Researcher: What surface does this nanobody cover? The target is an Asp23/Gls24 family envelope stress response protein from Actinomycetes.

Target sequence: MSTPDAVAIERAVRAVPGVGAMHAGPHGTASSFTADGRIWGVRIAPDAIDIHVTSYPGLDLQALGKAVRAAVLAVAGDYAGKVRVHIEDLVEPDDLASDAGQPSPGRTS

Starting nanobody: QVQLVESGGALVQPGGSLRLSCAASGFWKDITLVRWYRQAPGKEREWVAGMSLGIPITSYEDSVKGRFTISRDDARNTVYLQMNSLKPEDTAVYYCNVLGDEFYWGQGTQVTVSS

This is the structural model for those sequences.
Amino acid sequence: MSTPDAVAIERAVRAVPGVGAMHAGPHGTASSFTADGRIWGVRIAPDAIDIHVTSYPGLDLQALGKAVRAAVLAVAGDYAGKVRVHIEDLVEPDDLASDAGQPSPGRTS
Amino acid sequence: QVQLVESGGALVQPGGSLRLSCAASGFWKDITLVRWYRQAPGKEREWVAGMSLGIPITSYEDSVKGRFTISRDDARNTVYLQMNSLKPEDTAVYYCNVLGDEFYWGQGTQVTVSS
């Protein structure tokens, strides 16, 4: 019974079409710490993994949430708790392209 | 209702190979995730491999990486676990687990690796 790999989870989530970016949650606290630094938008607790993302506009958000949940569970190993997906905002692709100069969850390590 | 049937479990020698099948009856297109678990005698059930079905994201437990491969055949509503280079430690009942509207479990198939 091992703790889920937050890095693998973040990578799986970002691979889902329609996921814009990882999001720090409504209070800025949704993250995990790993040996390689902080992973935003992934919070792992014994009872739940909470995923916080933005979405591109015009998508079926229920379908996106189901796809993200499936991607998390595909890499979560023995984790037995719930997976909850929070779509925090809709973000245009141009806004994501401008994030290149902004601090990211891995930057401080 | 989704009904799952595992098959392909057998007795094999160390170093051998087996291919497990998990066939789903019912609506295959609503399934988004397939996972394989195993349970050895006296141990808790443990995760072995997972695959999301939309974007094909796969992952494997460390001790099986490079030896086991999960795959699917949509035409046959079947998921496979190819197990190569089998070791005595791989002896277990293997279960498939799918996520549709809820999680569904198969009844298991016995794999025994022994000389």

Modeller: It covers a largely nonpolar, alanine-rich patch of helices and adjoining loops. Nothing here has been made or tested, so structures and binding effects are all predictions. Numbering runs sequentially along each chain, without an antibody scheme.

The binder's Leu33 in CDR1 rests on target Leu73 and Ala74, and framework Trp47 on Gly77 and Asp78. In CDR2, Ser52 meets Ala70, Ile55 meets Val16 and Pro17, Ile57 meets Ala12, and Ser59 meets Val75. In CDR3, Leu99 lies against Arg69 and Phe103 against Leu73.

Researcher: With that design as the current lead, what does the binder swap Arg35Phe do?

Modeller: Arg35, in CDR1, only grazes target Leu73. The swap is predicted to be severely damaging, leaving no reliable binding pose. A rigid, nonpolar ring may suit this spot less than a flexible, charged chain.

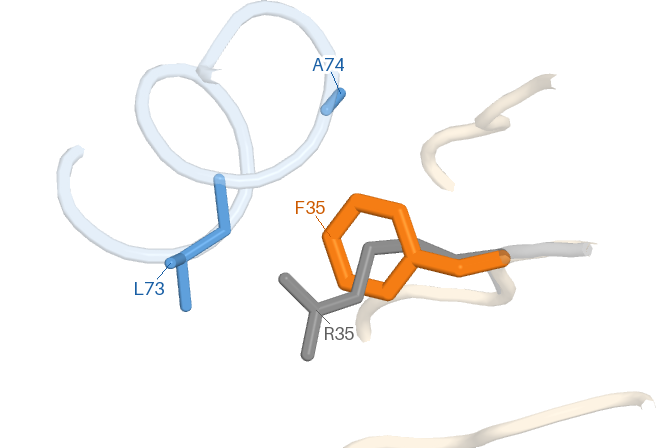
Arg35Phe overlaid on the earlier pose near Leu73 and Ala74, with the old side chain gray, the new one orange and target residues blue. Here and below, any dashes link polar atoms that lie close in one sampled model; only those that persist from model to model count as bonds in the text.

Researcher: And Thr32Ala/Met51Leu/Ile55Val?

Modeller: Thr32 brushes target Ala70, Met51 brushes Ala74, and Ile55 sits on Val16 and Pro17. The variant ranks about level, so the current lead stays. Ala32 and Leu51 keep those light contacts, while Val55 lies on Ala15 and Val16. These modest changes seem to preserve the fit, though their separate effects are unknown.

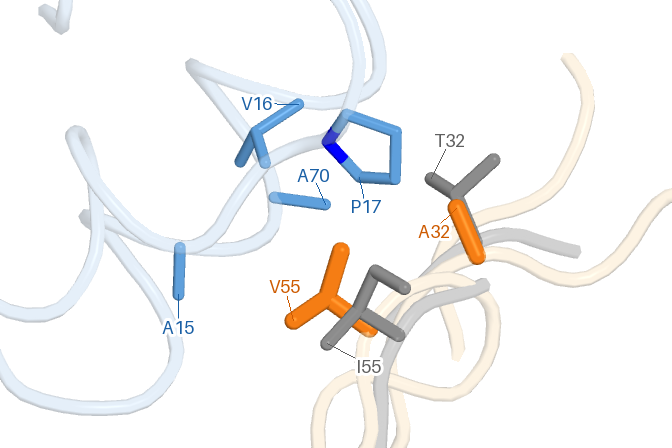
Ile55Val and Thr32Ala with target Ala15, Val16, Pro17 and Ala70.

Researcher: What about Arg35Lys?

Modeller: This again replaces the arginine at the edge of target Leu73. It is predicted to be tolerated, without displacing the current lead. Lys35 hydrogen-bonds to the target's Gly77 backbone, and binder Tyr37 gains a hydrogen bond to Asp78. Lysine probably substitutes because it is also long and positively charged.

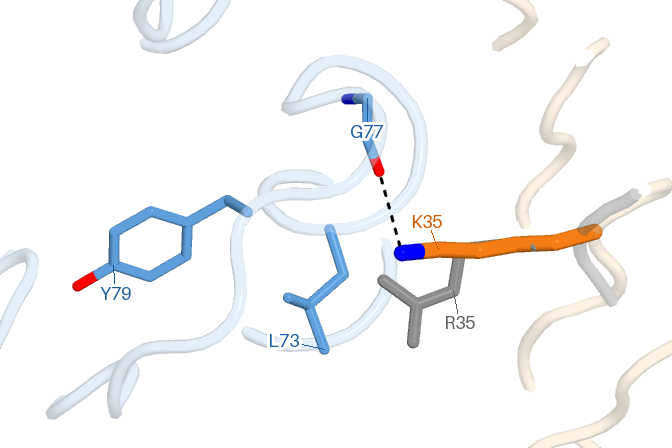
Arg35Lys with target Leu73, Gly77 and Tyr79.

Researcher: How does Ser52Gly fare?

Modeller: Ser52 rests against Ala70 on the target helix. The modelled interaction gets much weaker, and no dependable pose emerges. Losing the side chain may leave a gap or make CDR2 too flexible.

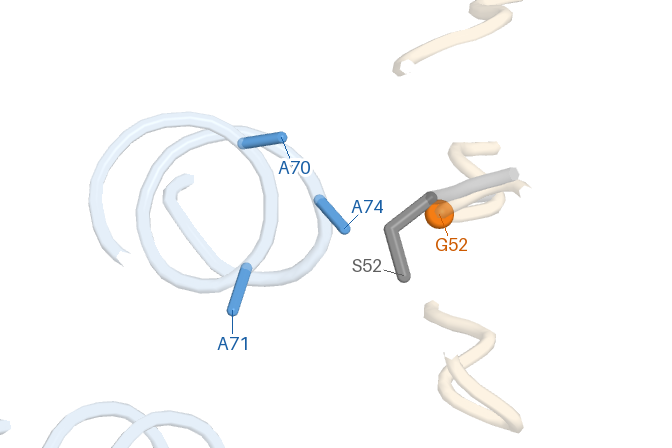
Ser52Gly with target Ala70, Ala71 and Ala74.

Researcher: What happens with Leu33Pro?

Modeller: Leu33 covers target Leu73 and Ala74. This variant is a far poorer predicted binder and cannot be placed with confidence. Proline likely gives up leucine's hydrophobic reach, and may also distort the backbone.

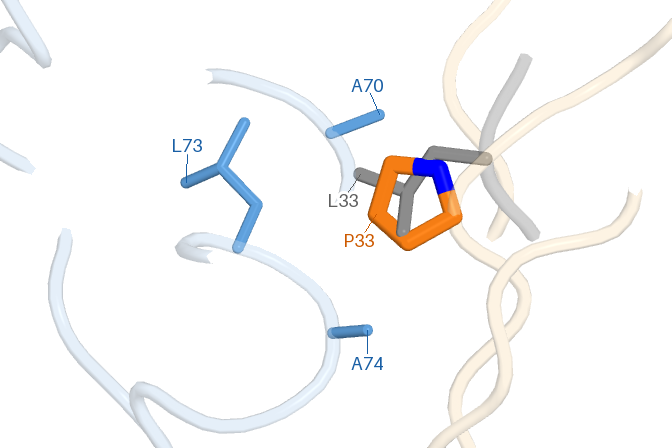
Leu33Pro with target Ala70, Leu73 and Ala74.

Researcher: And Arg35Leu?

Modeller: The arginine's contact is still that glancing one with target Leu73. Leucine ranks far lower, with no convincing pose. Since phenylalanine behaves likewise and lysine is tolerated, this position appears to need a long, positive hydrogen-bond donor.

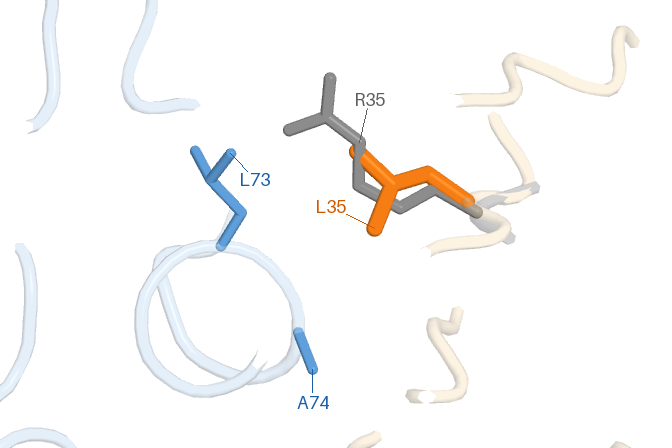
Arg35Leu overlaid on the earlier pose, with target Leu73 and Ala74.

Researcher: In CDR3, what does Leu99Pro do?

Modeller: Leu99 leans on target Arg69. The prediction is heavy damage, with the complex left unresolved. Proline could remove that packing, bend CDR3, or both.

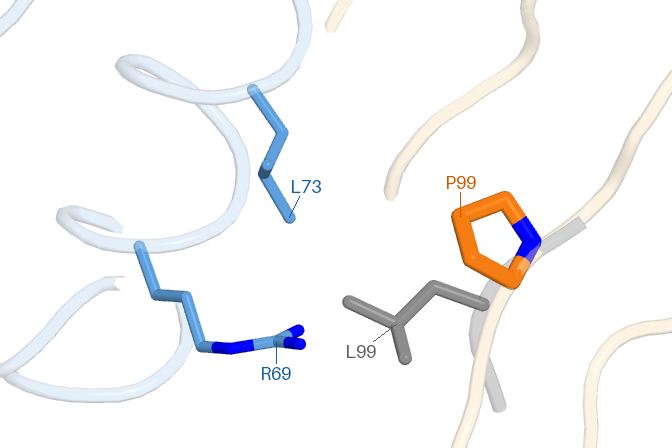
Leu99Pro with target Arg69 and Leu73.

Researcher: What about Gly54Leu?

Modeller: Gly54, in CDR2, has no consistent contact with the target. The swap is predicted to be advantageous, and this variant becomes the current lead. Leu54 reaches target Ala67, while binder Arg35 now hydrogen-bonds to the backbone of Leu73, Gly77 and Tyr79. Covering more nonpolar helix surface is a plausible source of the gain.

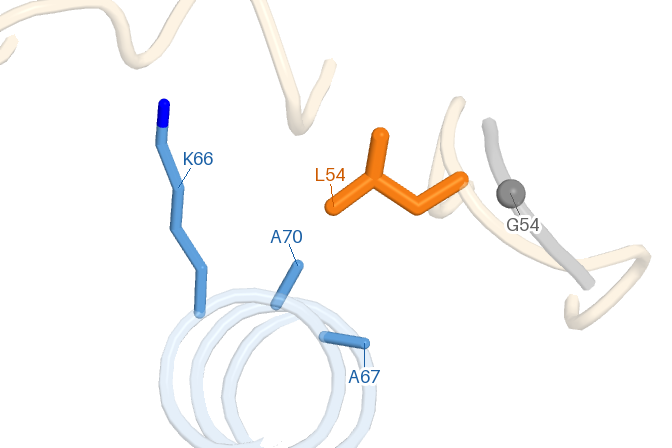
Gly54Leu with target Lys66, Ala67 and Ala70.

Researcher: Building on Leu54, how does Ser59Asp do?

Modeller: Here Ser59 touches target Val75 and hydrogen-bonds to the Ala74 backbone. The variant ranks much lower and is dropped. Asp59 keeps the Val75 contact but loses that bond. Arg35's bonds to the target backbone also go, while the binder's Trp47 backbone gains one to Asp78. This rearrangement may be costly in this particular design.

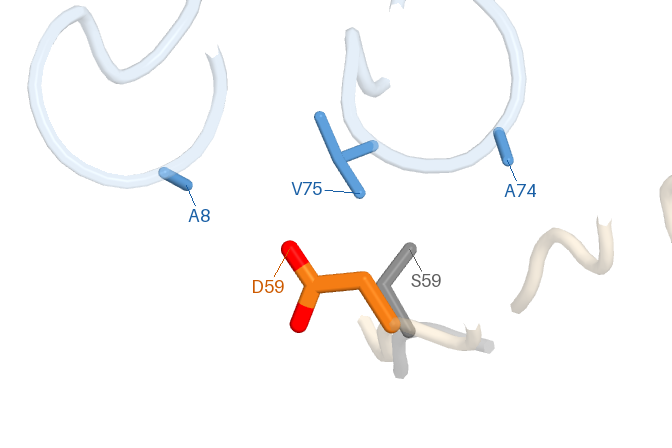
Ser59Asp with target Ala8, Ala74 and Val75.

Researcher: And Thr32His/Gly50Phe/Ser59Ala?

Modeller: Thr32 skims target Lys66 and Ala70, Gly50 skims Ala74, and Ser59 contacts Ala74 and Val75. Together the swaps give a much poorer predicted binder with no trustworthy pose. Phenylalanine might crowd the helix, but no swap can be singled out.

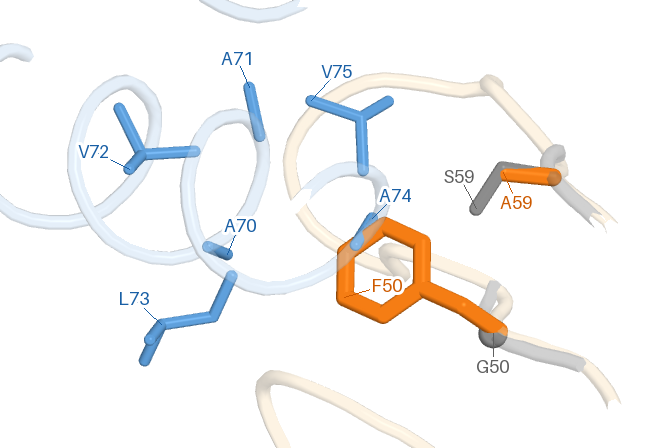
Ser59Ala and Gly50Phe overlaid on the earlier pose, with target Ala70 through Val75.

Researcher: What does Ile55Ala do?

Modeller: In the current lead, Ile55 spans target Ala15, Val16 and Pro17. With alanine the modelled interaction gets stronger, so this variant takes over. Ala55 touches only Val16, binder Ile57 picks up Ala15, and Trp47's backbone hydrogen-bonds to Asp78. Arg35's bonds to the target backbone disappear, so they are evidently not essential. A smaller residue may let CDR2 settle more comfortably.

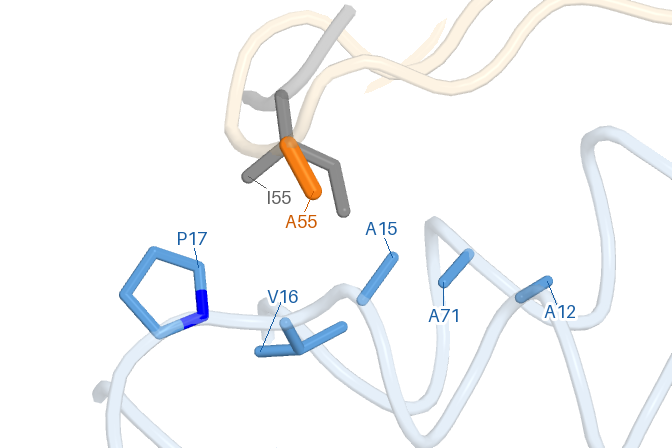
Ile55Ala with target Ala12, Ala15, Val16, Pro17 and Ala71.

Researcher: With Leu54 and Ala55 in place, what about Ser52Ala?

Modeller: Ser52 now lightly touches target Ala70, Ala71 and Ala74. The ranking is essentially unchanged, and the current lead keeps serine. Ala52 makes the same faint contacts. Given the glycine result, a small side chain seems to matter more than the hydroxyl.

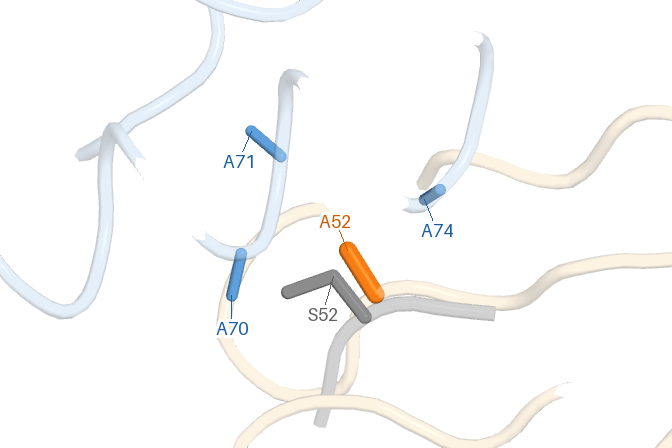
Ser52Ala with target Ala70, Ala71 and Ala74.

Researcher: How about Ile57Phe?

Modeller: Ile57 nestles among target Ala12, Ala15 and Ala71. Phenylalanine is predicted to be strongly damaging. It touches Arg11, Ala12, Ala15 and Val75, but no longer Ala71. The ring may be too bulky to sit between the helices, despite its wider reach.

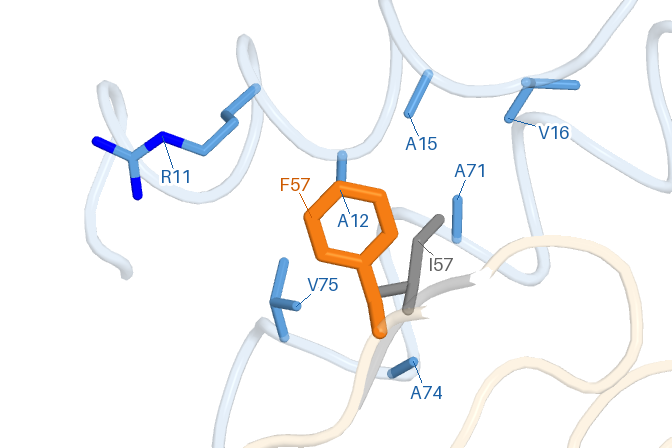
Ile57Phe with target Arg11, Ala12, Ala15, Ala71 and Val75 among the residues drawn.

Researcher: And Ser59Tyr?

Modeller: Ser59 currently lies against target Val75. The swap is predicted to be tolerated but is not carried forward. Tyr59 retains Val75, adds Ala8 and hydrogen-bonds to Asp5. There appears to be room for a ring, though the added contacts bring no clear gain.

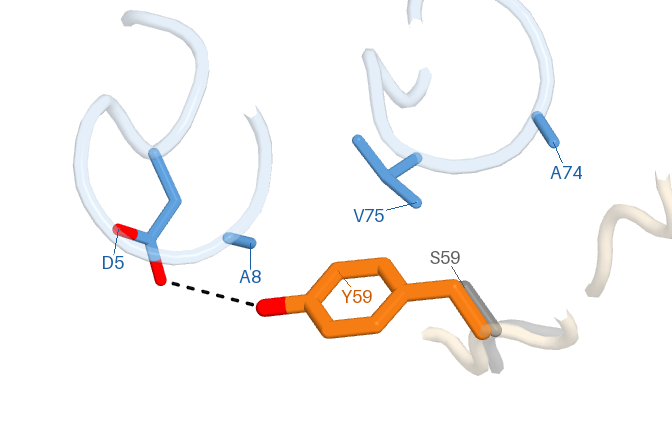
Ser59Tyr with target Asp5, Ala8, Ala74 and Val75.

Researcher: What about Ser59Ile?

Modeller: It replaces the same serine beside target Val75. This variant ranks far lower, and its placement is uncertain. Size alone cannot explain that, since tyrosine fits. Branching next to the backbone or the lack of a polar group may be responsible.

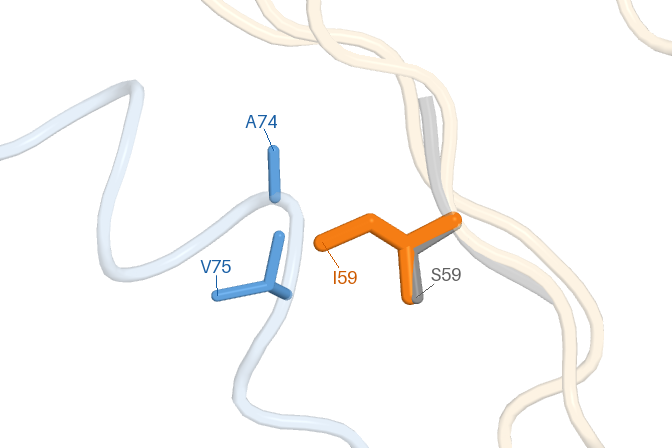
Ser59Ile overlaid on the earlier pose, with target Ala74 and Val75.

Researcher: What does Leu33Asp do?

Modeller: Leu33 still lies across target Leu73 and Ala74. The modelled interaction weakens sharply, and no credible pose remains. Burying a charge against nonpolar residues is probably costly. Like proline, aspartate lacks leucine's hydrophobic reach.

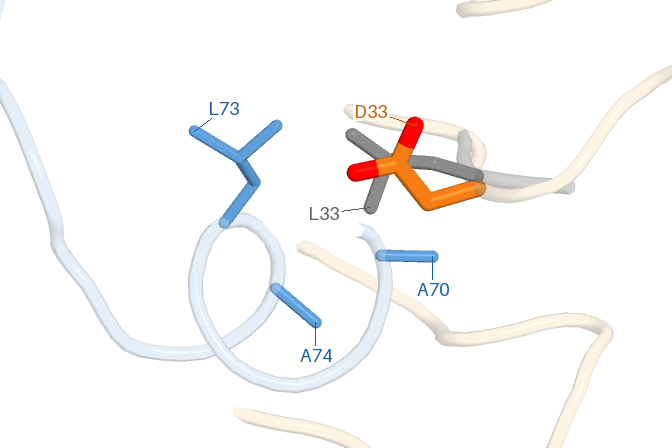
Leu33Asp overlaid on the earlier pose, with target Ala70, Leu73 and Ala74.

Researcher: How does Arg35Lys fare in the current lead?

Modeller: Arg35 here just brushes target Leu73 and Gly77. The variant ranks about the same, so arginine stays. Lys35 hydrogen-bonds to the Gly77 and Tyr79 backbone, and binder Ser59 to the Ala74 backbone, while Trp47 loses its bond to Asp78. These changes may roughly cancel.

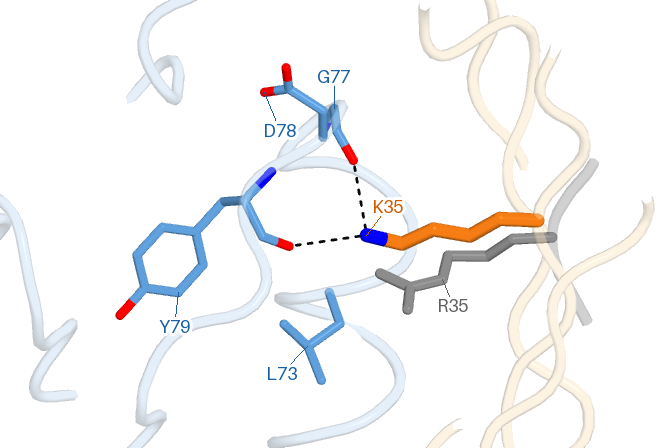
Arg35Lys with target Leu73, Gly77, Asp78 and Tyr79.

Researcher: And Ile57Val/Ser59Asp/Gly100Ser?

Modeller: Ile57 contacts target Ala12, Ala15 and Ala71, Ser59 contacts Val75, and Gly100 in CDR3 makes no lasting contact. The combination is a better predicted binder and becomes the current lead. Val57 keeps Ala12 and Ala71, Asp59 lies on Val75, and Ser100 has no regular partner. No single swap can take the credit. Ser59Asp was very damaging earlier, so its effect seems to depend on the surrounding residues, though the contacts do not show how.

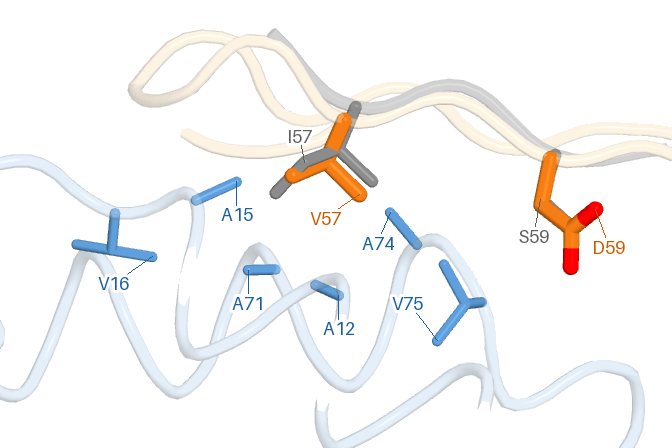
Ile57Val and Ser59Asp with target Ala12, Ala15, Val16, Ala71, Ala74 and Val75.

Researcher: Which design is best overall?

Modeller: That one, carrying Gly54Leu/Ile55Ala/Ile57Val/Ser59Asp/Gly100Ser. It ranks far higher than the start, and its predicted interface is confident.

Final nanobody: QVQLVESGGALVQPGGSLRLSCAASGFWKDITLVRWYRQAPGKEREWVAGMSLLAPVTDYEDSVKGRFTISRDDARNTVYLQMNSLKPEDTAVYYCNVLSDEFYWGQGTQVTVSS

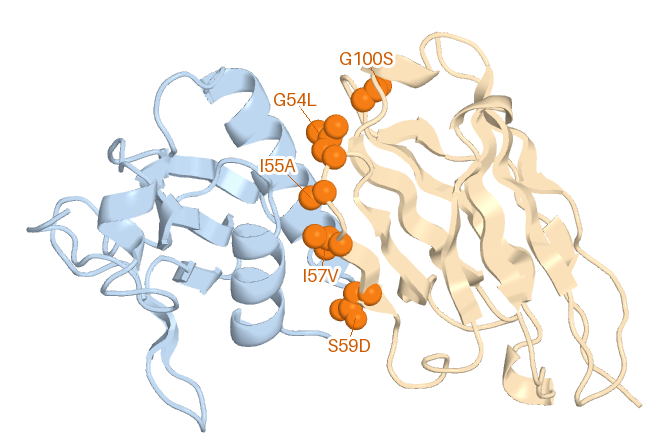
The final complex, with the target pale blue, the binder pale orange and side chains that differ from the start as orange spheres.

Researcher: So what does this target want from a binder?

Modeller: The predictions favor close, mostly nonpolar packing. Binder Leu33 covers target Leu73 and Ala74, Trp47 holds Gly77 and Asp78, and Leu54 extends to Ala67. They favor a small alanine at 55 against Val16, and a compact aliphatic residue at 57 against Ala12 and Ala71. Position 35 suits arginine or lysine, and 52 suits serine or alanine. Position 59, beside Val75, accepts serine, tyrosine or aspartate, depending on context.

They disfavor proline or aspartate at 33, leucine or phenylalanine at 35, glycine at 52, phenylalanine at 57, isoleucine at 59 and proline at 99. On this surface, fit appears to count for more than added contacts.